Editing a nanobody against a bacterial transcriptional regulator

The target was the C-terminal part of a bacterial transcriptional regulatory protein.

Target sequence: MNYSVDYQPEPEISINDLIICPCYRSVYLSDQHVSLTTKEFDLLYFLARHPGWALTKEQIYEAVWGEDSFGSCHTVENTIYRLRKKIEKNASSPEFIHTLIGYGYKFVAA

Starting nanobody, numbered sequentially rather than by an antibody scheme: QVQLQESGGGLVQPGGSLRLSCAASGSTSNIAVMGWYRQVPGKERELVATILKSGSPIFADSARGRFTISRGNAKNTVYLQMNNLKPEDTAVYYCWSMERTRFSYDTWGQGTQVTVSS

Here is the predicted structure of the unmutated complex.
């Protein structure tokens, strides 16, 4: 049984030209800093930690905003909309955040 | 700070089962998710299953249908029930958690070895 817990900031996540730096809570796209709100960063990071995983809107809301999920679909949808405008070259044909119609979202698999 | 303590690893034959346990202690009220990663030497850690505070589980495709993740009564203990184990499930399994107040920082256990060999 251990002992100590490893208590390090997670390393950056790099997918194509998107870089997510958790220790500085910063995001870069094609070497340019992308300004995100706190919740935009938290949502992006949560998705990126589950690459290729189908996540419902309710699961995303609970993880990022907490246990109250009433009305949560609009909050997640609006935040995804704003994220895509900042990190997707074409939000109608997204490279990173994919919509699963009637279900939720999936982040690109590594 | 949160501390994670794993148990339940071991050696098992193909087709067998193991139940891993992870107990969280310390500042546990802000834990948003808990889950399990596994790592084969020389490869990156891979996420196996995540469980939300509500008990809602999320699984990797490789784990779906064979593994179950659940919370104990006090919600600070998480279990990974692994059934029909295969040699490719051999890895070090790490308990993992994320806190909402420090969402970009994770807590890791020290790992427990699971070996599936014929």
């Amino acid at each position: 049984m251990n002992y100590s817990v490893d208590y390090q900031p997670e390393p950056e996540i790099s997918i194509n030209d998107l870089i997510i730096c958790p220790c500085y809570r910063s995001v870069y796209l094609s070497d340019q800093h992308v300004s995100l709100t706190t919740k935009e960063f938290d949502l992006l990071y949560f998705l990126a930690r589950h690459p290729g995983w189908a996540l419902t809107k309710e699961q995303i809301y609970e993880a990022v905003w907490g246990e109250d999920s009433f009305g949560s679909c609009h909050t997640v949808e609006n935040t995804i909309y704003r994220l895509r405008k900042k990190i997707e070259k074409n939000a109608s044909s997204p490279e990173f955040i994919h919509t699963l119609i009637g279900y939720g979202y999936k982040f690109v698999a590594a | 700070q949160v501390q994670l303590q794993e148990s339940g690893g071991g050696l098992v034959q193909p087709g067998g089962s193991l139940r891993l346990s992870c107990a969280a202690s310390g500042s546990t009220s802000n834990i948003a998710v808990m889950g399990w990663y596994r790592q084969v030497p020389g490869k990156e850690r891979e996420l196996v299953a995540t469980i939300l505070k509500s008990g809602s589980p999320i699984f990797a495709d490789s784990a779906r249908g064979r593994f179950t993740i659940s919370r104990g009564n006090a919600k600070n203990t998480v279990y990974l029930q692994m059934n029909n184990l295969k040699p490719e499930d051999t890895a070090v399994y790490y308990c993992w958690s994320m806190e909402r107040t420090r969402f970009s920082y994770d807590t890791w256990g020290q790992g427990t070895q699971v070996t599936v060999s014929s």

All structures here were predicted, and every verdict on binding was computed from their interfaces, not measured.

1. With p.Phe103Leu and p.Asp106Glu in CDR3, predicted binding improved greatly. Leu103 still lay against target Asp42 and Phe46, traded target Ala63 for Val64, and added a backbone hydrogen bond to Asp42. Glu106 kept the salt bridge to target Arg49 and, probably through its extra length, also hydrogen-bonded to target Tyr45. Both edits were carried forward, their separate contributions unknown.

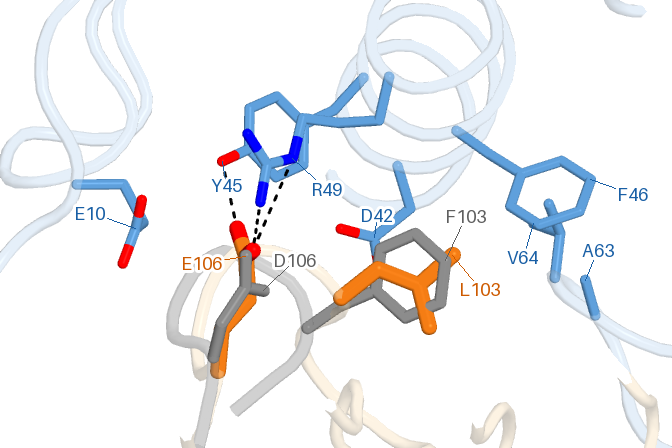
Edits p.Phe103Leu and p.Asp106Glu near target Asp42, Tyr45, Phe46 and Arg49, with old side chains gray, new ones orange and target residues blue. Each close-up shows one of several predicted models, with close polar atoms joined by dashes; the text follows the consensus of the predictions, so the two can differ.

2. Against the best design so far, p.Ser54Ala and p.Pro57Ala in CDR2 with p.Trp96Phe in CDR3 likely lost heavily on binding. No reliable pose emerged. Alanine lacks the hydroxyl that Ser54 had offered target Glu62, but the cause could not be traced.

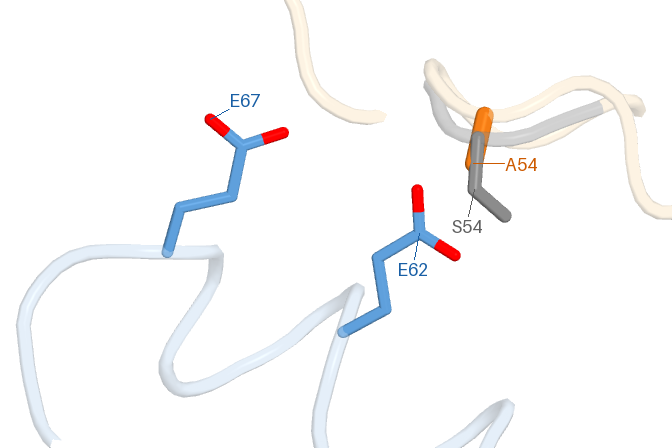
Edit p.Ser54Ala beside target Glu62 and Glu67.

3. The binder received p.Leu52Phe in CDR2 and p.Ser104Asn and p.Tyr105Ile in CDR3, and the predicted outcome was a decline. Phe52 reached further, to target Phe46 and Leu55, but the pose shifted. Asn104 lost serine's contacts with target Pro22, Arg25 and Tyr45, and binder Thr50 lost its hydrogen bond to target His50. Position 105 made no lasting contact before or after.

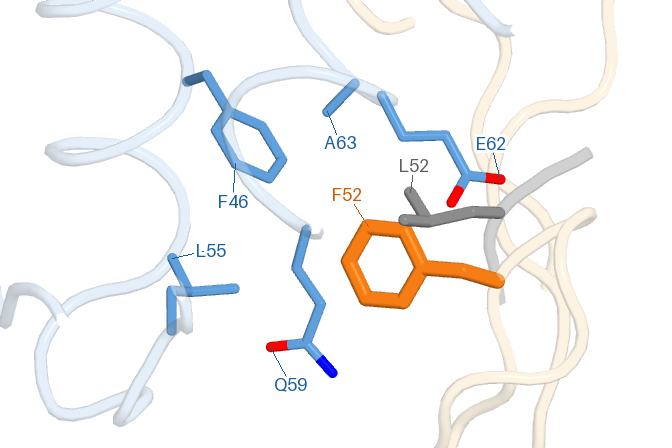
Edit p.Leu52Phe among target Phe46, Leu55, Gln59 and Glu62.

4. With p.Ser54Asn and p.Ser104Gly, predicted binding weakened sharply. Asn54 kept the backbone hydrogen bond to target Glu62 but not the side-chain one. Gly104 bonded to the backbone of target Glu10 and left target Pro22, Arg25 and Tyr45. Having no side chain, glycine may have left that site unfilled and loosened the loop.

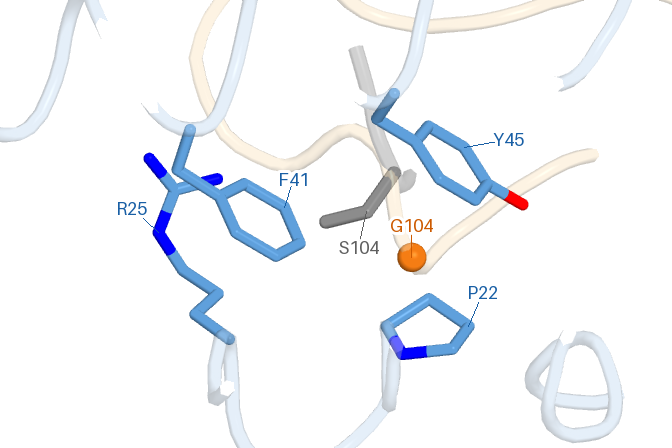
Edit p.Ser104Gly near target Pro22, Arg25, Phe41 and Tyr45.

5. Against the best design so far, p.Ser56Asp, p.Ser104Leu and p.Glu106Ser likely lost by a wide margin. In CDR2, Asp56 preserved the hydrogen bond to target Gln59. Leu104, perhaps too bulky for serine's place, only grazed the target. Short, neutral Ser106 hydrogen-bonded to target Glu10 but gave up target Tyr45 and the salt bridge to Arg49.

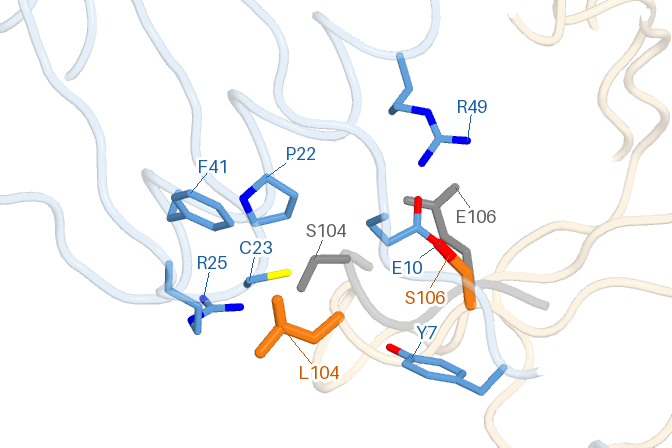
Edits p.Ser104Leu and p.Glu106Ser near target Glu10, Pro22, Arg25 and Arg49.

6. The binder received p.Leu52Tyr and p.Phe59Met in CDR2, and the predicted outcome was a steep decline. The complex could not be modelled with confidence. Leu52 had rested against target Gln59 and Glu62, whereas binder Phe59 had only brushed target Trp53, making the aromatic ring at 52 the likelier suspect.

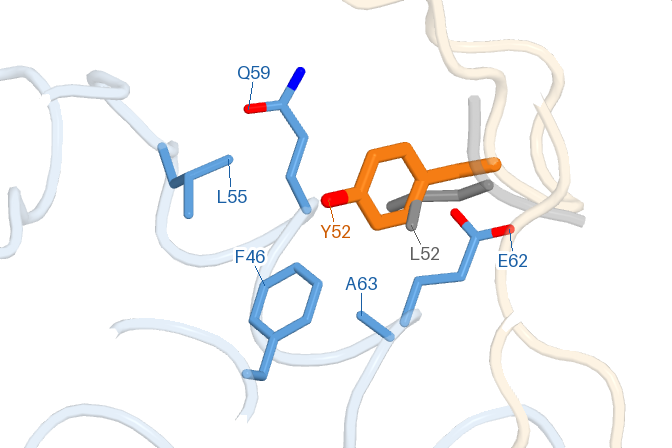
Edit p.Leu52Tyr among target Leu55, Gln59, Glu62 and Ala63.

7. With p.Ile58Thr and p.Tyr105Phe, predicted binding weakened greatly. In CDR2, Ile58 had covered target Trp53, Leu55 and Gln59; smaller, more polar Thr58 reached only Trp53. Phe105 met target Tyr7, but binder Thr50 left target His50. The largely hydrophobic patch under position 58 probably needed more nonpolar surface than threonine offered.

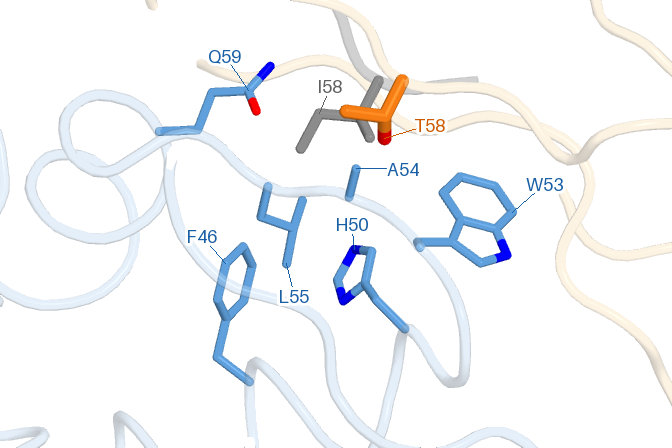
Edit p.Ile58Thr near target Trp53, Leu55 and Gln59.

8. Against the best design so far, p.Val33Phe in CDR1 with p.Tyr105Phe likely lost on binding. Val33 had scarcely met the target, while Phe33 pressed on target Phe46, Trp53 and Ala63. Phe105 made little contact. The pose moved, again breaking the bond from binder Thr50 to target His50, so the ring at 33 may have gained its contacts by displacing the binder.

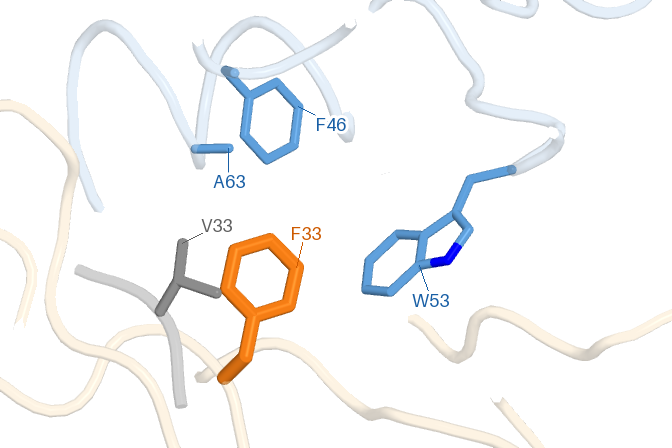
Edit p.Val33Phe beside target Phe46, Trp53 and Ala63.

9. The binder received p.Leu52Ser, p.Ser54Asn and p.Ile58Trp, and the predicted outcome was a large decline. No dependable pose was found. All three positions had formed part of CDR2's hold on the target from Trp53 to Glu62, and their effects could not be separated.

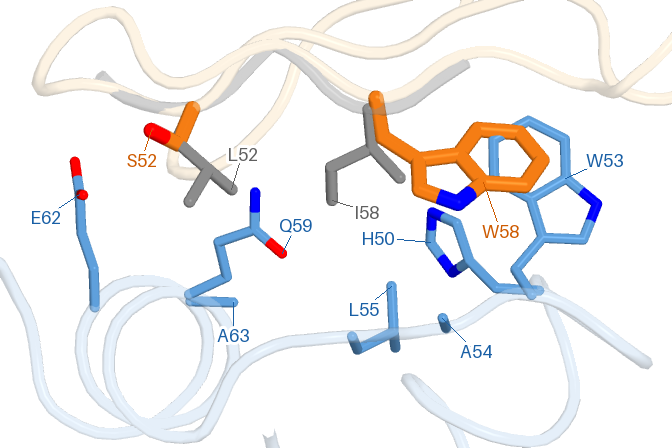
Edits p.Ile58Trp and p.Leu52Ser, laid onto the earlier design's pose, near target Trp53, Leu55, Gln59 and Glu62.

10. With p.Val33Met, p.Leu52Tyr and p.Glu106Phe, predicted binding fell sharply. The pose was again uncertain, so no new contacts could be read. Phenylalanine cannot replace the salt bridge from Glu106 to target Arg49, and Tyr52 had also been present in mutant 6; either could have contributed.

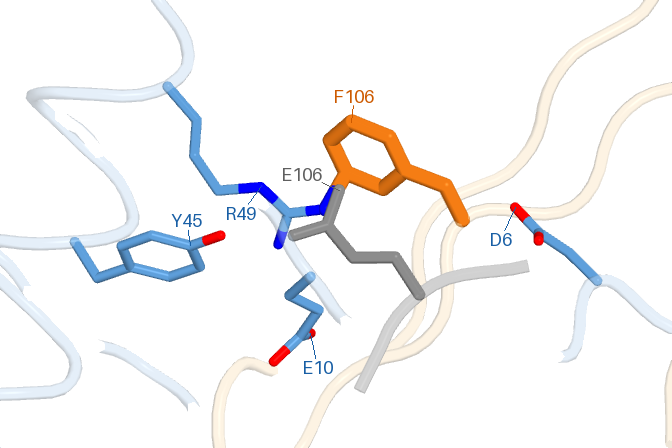
Edit p.Glu106Phe near target Glu10, Tyr45 and Arg49.

11. Against the best design so far, p.Ser54Ala with p.Arg102Thr likely lost on binding. In CDR3, Thr102 still touched target Arg25 and removed a positive charge from beside it, which should have been favorable. Ala54 retained only the backbone hydrogen bond to target Glu62, so the missing hydroxyl was the more plausible cost.

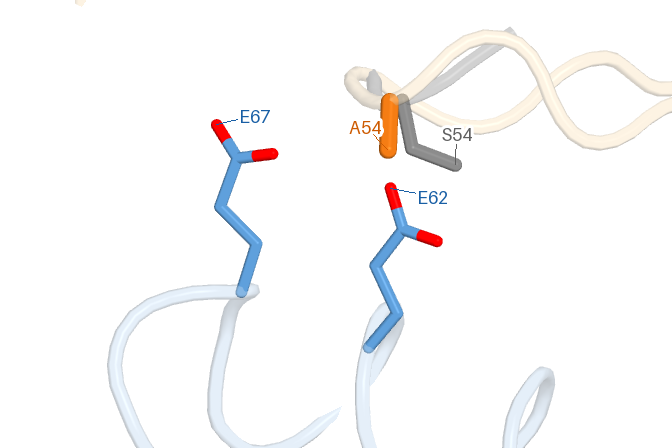
Edit p.Ser54Ala with target Glu62 and Glu67.

12. The binder received p.Thr101Asp and p.Arg102Asn in CDR3, and the predicted outcome was an improvement. Thr101 had hardly touched the target, whereas Asp101 formed a salt bridge with target Lys39. Asn102 replaced the like-charge pairing at target Arg25 with a hydrogen bond, and its backbone bonded to target Asp42. Together they seemed to suit these basic residues better, and both were carried forward.

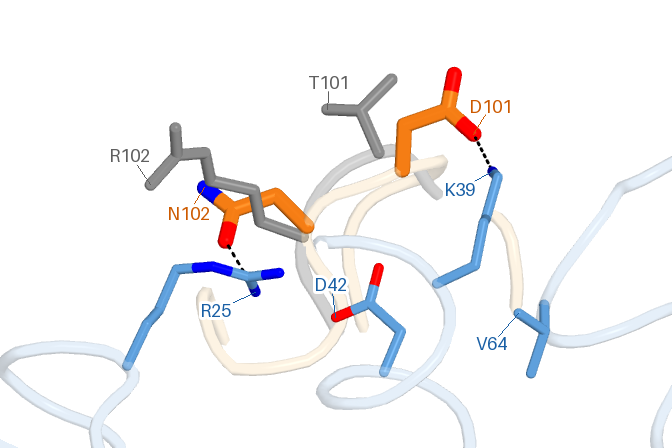
Edits p.Arg102Asn and p.Thr101Asp near target Arg25, Lys39 and Asp42.

13. With p.Ser104Asn and p.Glu106Pro, predicted binding weakened. Asn104 kept most of serine's contacts, though not that with target Phe41. Pro106 touched only target Glu10, forfeiting the hydrogen bond to target Tyr45 and the salt bridge to Arg49. That loss plausibly outweighed relief from the repulsion between binder Glu106 and target Glu10.

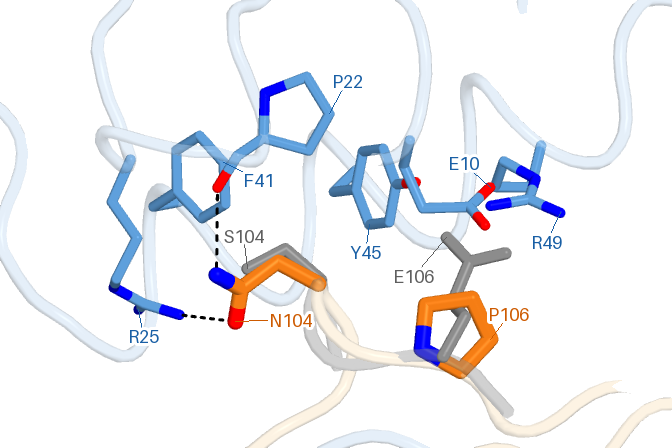
Edits p.Ser104Asn and p.Glu106Pro among target Glu10, Pro22, Phe41, Tyr45 and Arg49.

14. Against the best design so far, p.Pro57Ser, p.Ile58Met and p.Ser104Ala likely won on binding. Ser57 made a backbone hydrogen bond to target Gln59, which proline had by then barely reached. Met58 covered the same patch as isoleucine. Ala104 shed serine's hydrogen bonds yet stayed against target Pro22, Phe41 and Tyr45, suggesting that fit mattered more there than polarity. All three were carried forward, with no single edit shown to be responsible.

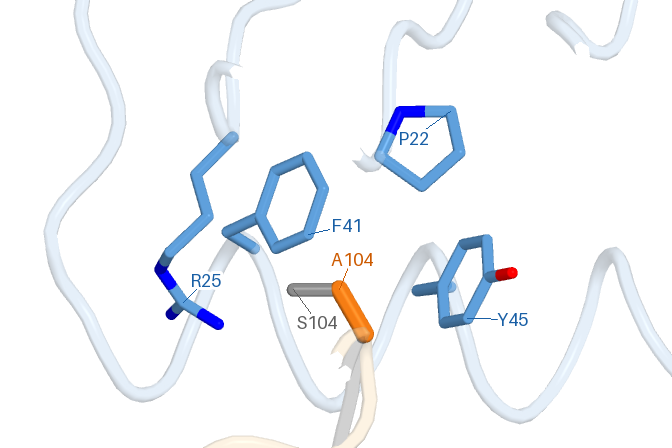
Edit p.Ser104Ala among target Pro22, Arg25, Phe41 and Tyr45.

15. The binder received p.Leu52Thr, p.Lys53Arg and p.Ala104Leu, and the predicted outcome was a severe decline, with a shifted pose. In CDR2, Thr52 exchanged leucine's packing for a hydrogen bond to target Glu62, while Arg53 kept lysine's backbone bond to that residue. Leu104 moved away from target Pro22 and Phe41 toward Asp42, again suggesting too much bulk.

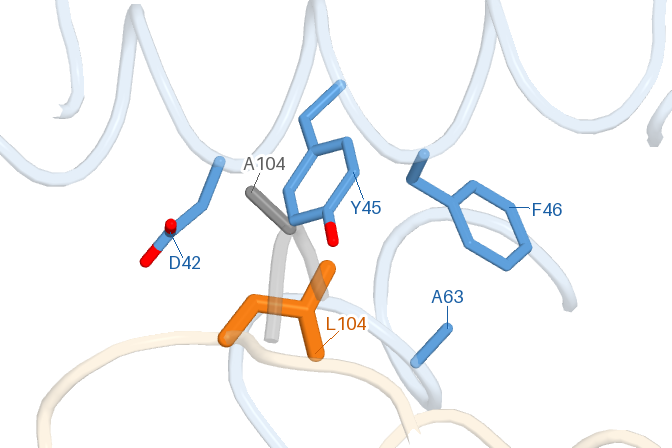
Edit p.Ala104Leu, with the old binder laid onto the new pose, near target Asp42, Tyr45 and Phe46.

16. With p.Ser54Thr and p.Phe59Tyr, predicted binding held steady. Threonine, which also carries a hydroxyl, preserved serine's backbone and side-chain hydrogen bonds to target Glu62. Binder Tyr59, like phenylalanine, only skimmed target Trp53. Neither edit was kept.

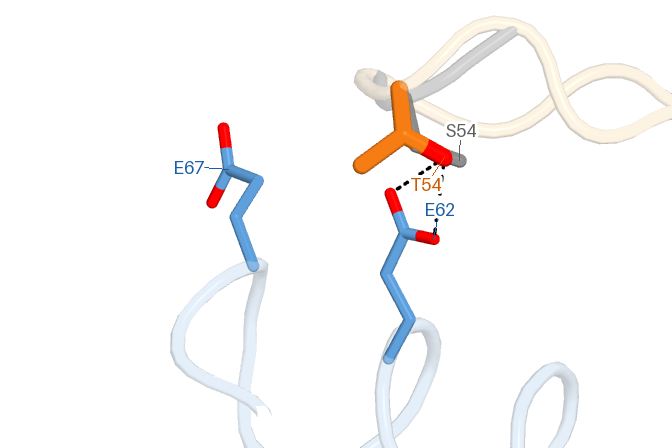
Edit p.Ser54Thr beside target Glu62 and Glu67.

17. Against the best design so far, p.Ser57Ala with p.Asp101Gly likely tied on binding. Ala57 lost the backbone bond to target Gln59, and Gly101 lost the salt bridge to target Lys39. Neither contact therefore appeared essential, which pointed tentatively to Asn102 as the main gain in mutant 12. The edits were not adopted.

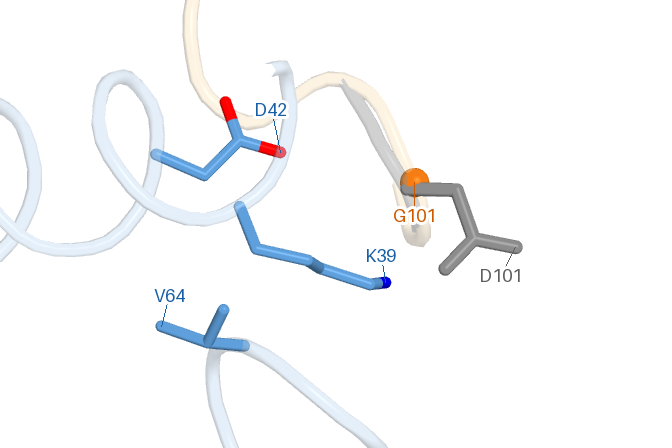
Edit p.Asp101Gly near target Lys39, Asp42 and Val64.

18. The binder received p.Ser56Gln and p.Asp101His, and the predicted outcome was essentially no change. Longer Gln56 hydrogen-bonded to target Glu62 instead of Gln59, and His101 replaced the salt bridge to target Lys39 with a hydrogen bond. These polar exchanges seemed tolerated, but were not retained.

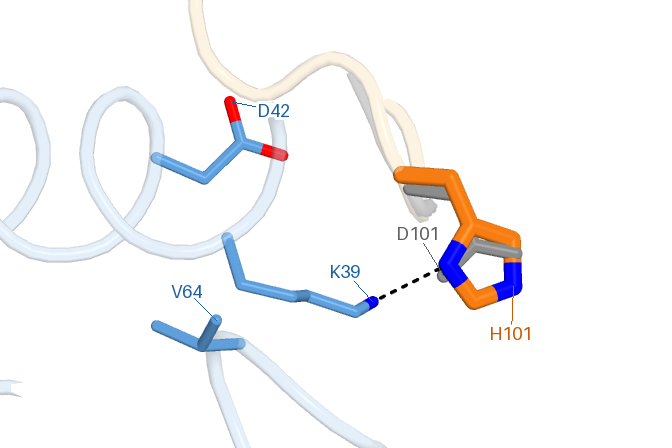
Edit p.Asp101His near target Lys39, Asp42 and Val64.

19. With p.Phe59Gly, p.Met98Glu and p.Tyr105Phe, predicted binding weakened greatly. In CDR3, Met98 had lain against target Tyr45, Phe46 and Arg49. Glu98 instead formed a salt bridge with Arg49 and a hydrogen bond to target His50, while the pose shifted and framework Tyr37 lost its bond to Arg49. Gly59 lost only a marginal contact, and Phe105 stayed on target Tyr7. Putting a charge in place of nonpolar packing was the likeliest cost.

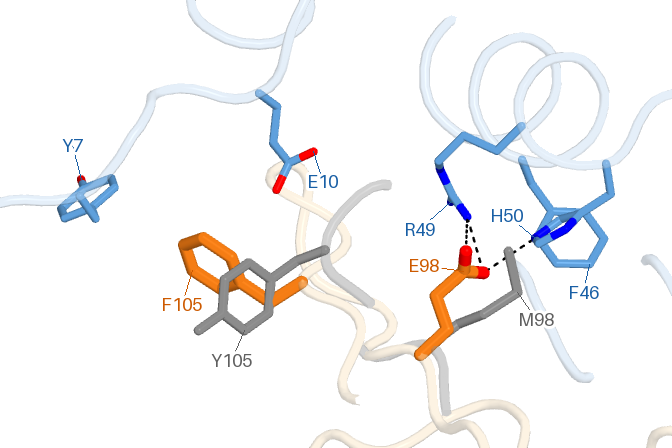
Edits p.Met98Glu and p.Tyr105Phe, with the old binder laid onto the new pose, near target Tyr7, Phe46, Arg49 and His50.

The best design overall was mutant 14, which also carried the edits of mutants 1 and 12. Its interface was modelled with confidence, and it was predicted to bind far better than the starting nanobody.

Final sequence: QVQLQESGGGLVQPGGSLRLSCAASGSTSNIAVMGWYRQVPGKERELVATILKSGSSMFADSARGRFTISRGNAKNTVYLQMNNLKPEDTAVYYCWSMERDNLAYETWGQGTQVTVSS

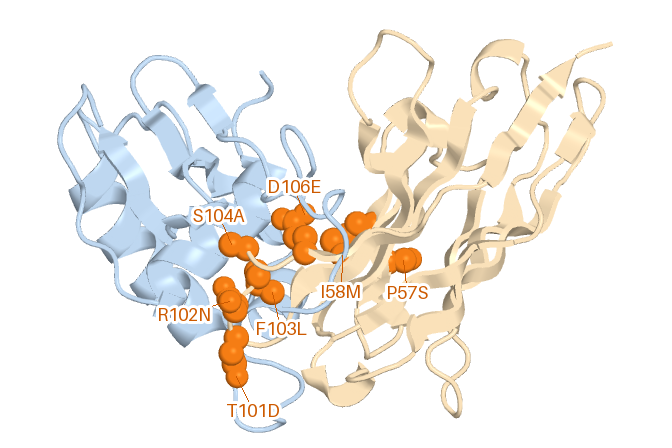
The whole final complex, with the target pale blue, the binder pale orange and side chains that differ from the start as orange spheres.

The predictions favored close-fitting side chains in CDR3 and CDR2, although every mutant combined edits, so each preference remained an inference. In CDR3, they favored nonpolar Met98 and Leu103 against target Phe46, and small Ala104 against target Pro22, Phe41 and Tyr45. Glu106 supplied the charge and reach for target Arg49 and Tyr45, and neutral, polar Asn102 suited target Arg25.

In CDR2, they favored leucine at 52, a hydroxyl at 54 for target Glu62, and methionine or isoleucine at 58 over target Trp53 and Leu55. Binder positions 56, 57 and 101 tolerated some variety.

The predictions disfavored larger residues at binder position 33, aromatic or small polar ones at 52, a charge at 98, glycine or anything larger than serine at 104, and loss of the acid at 106. Every mutant that shifted the pose was predicted to bind worse, even with new contacts, so the models favored preserving the bonds from binder Thr50 to target His50 and from binder Tyr37 to target Arg49.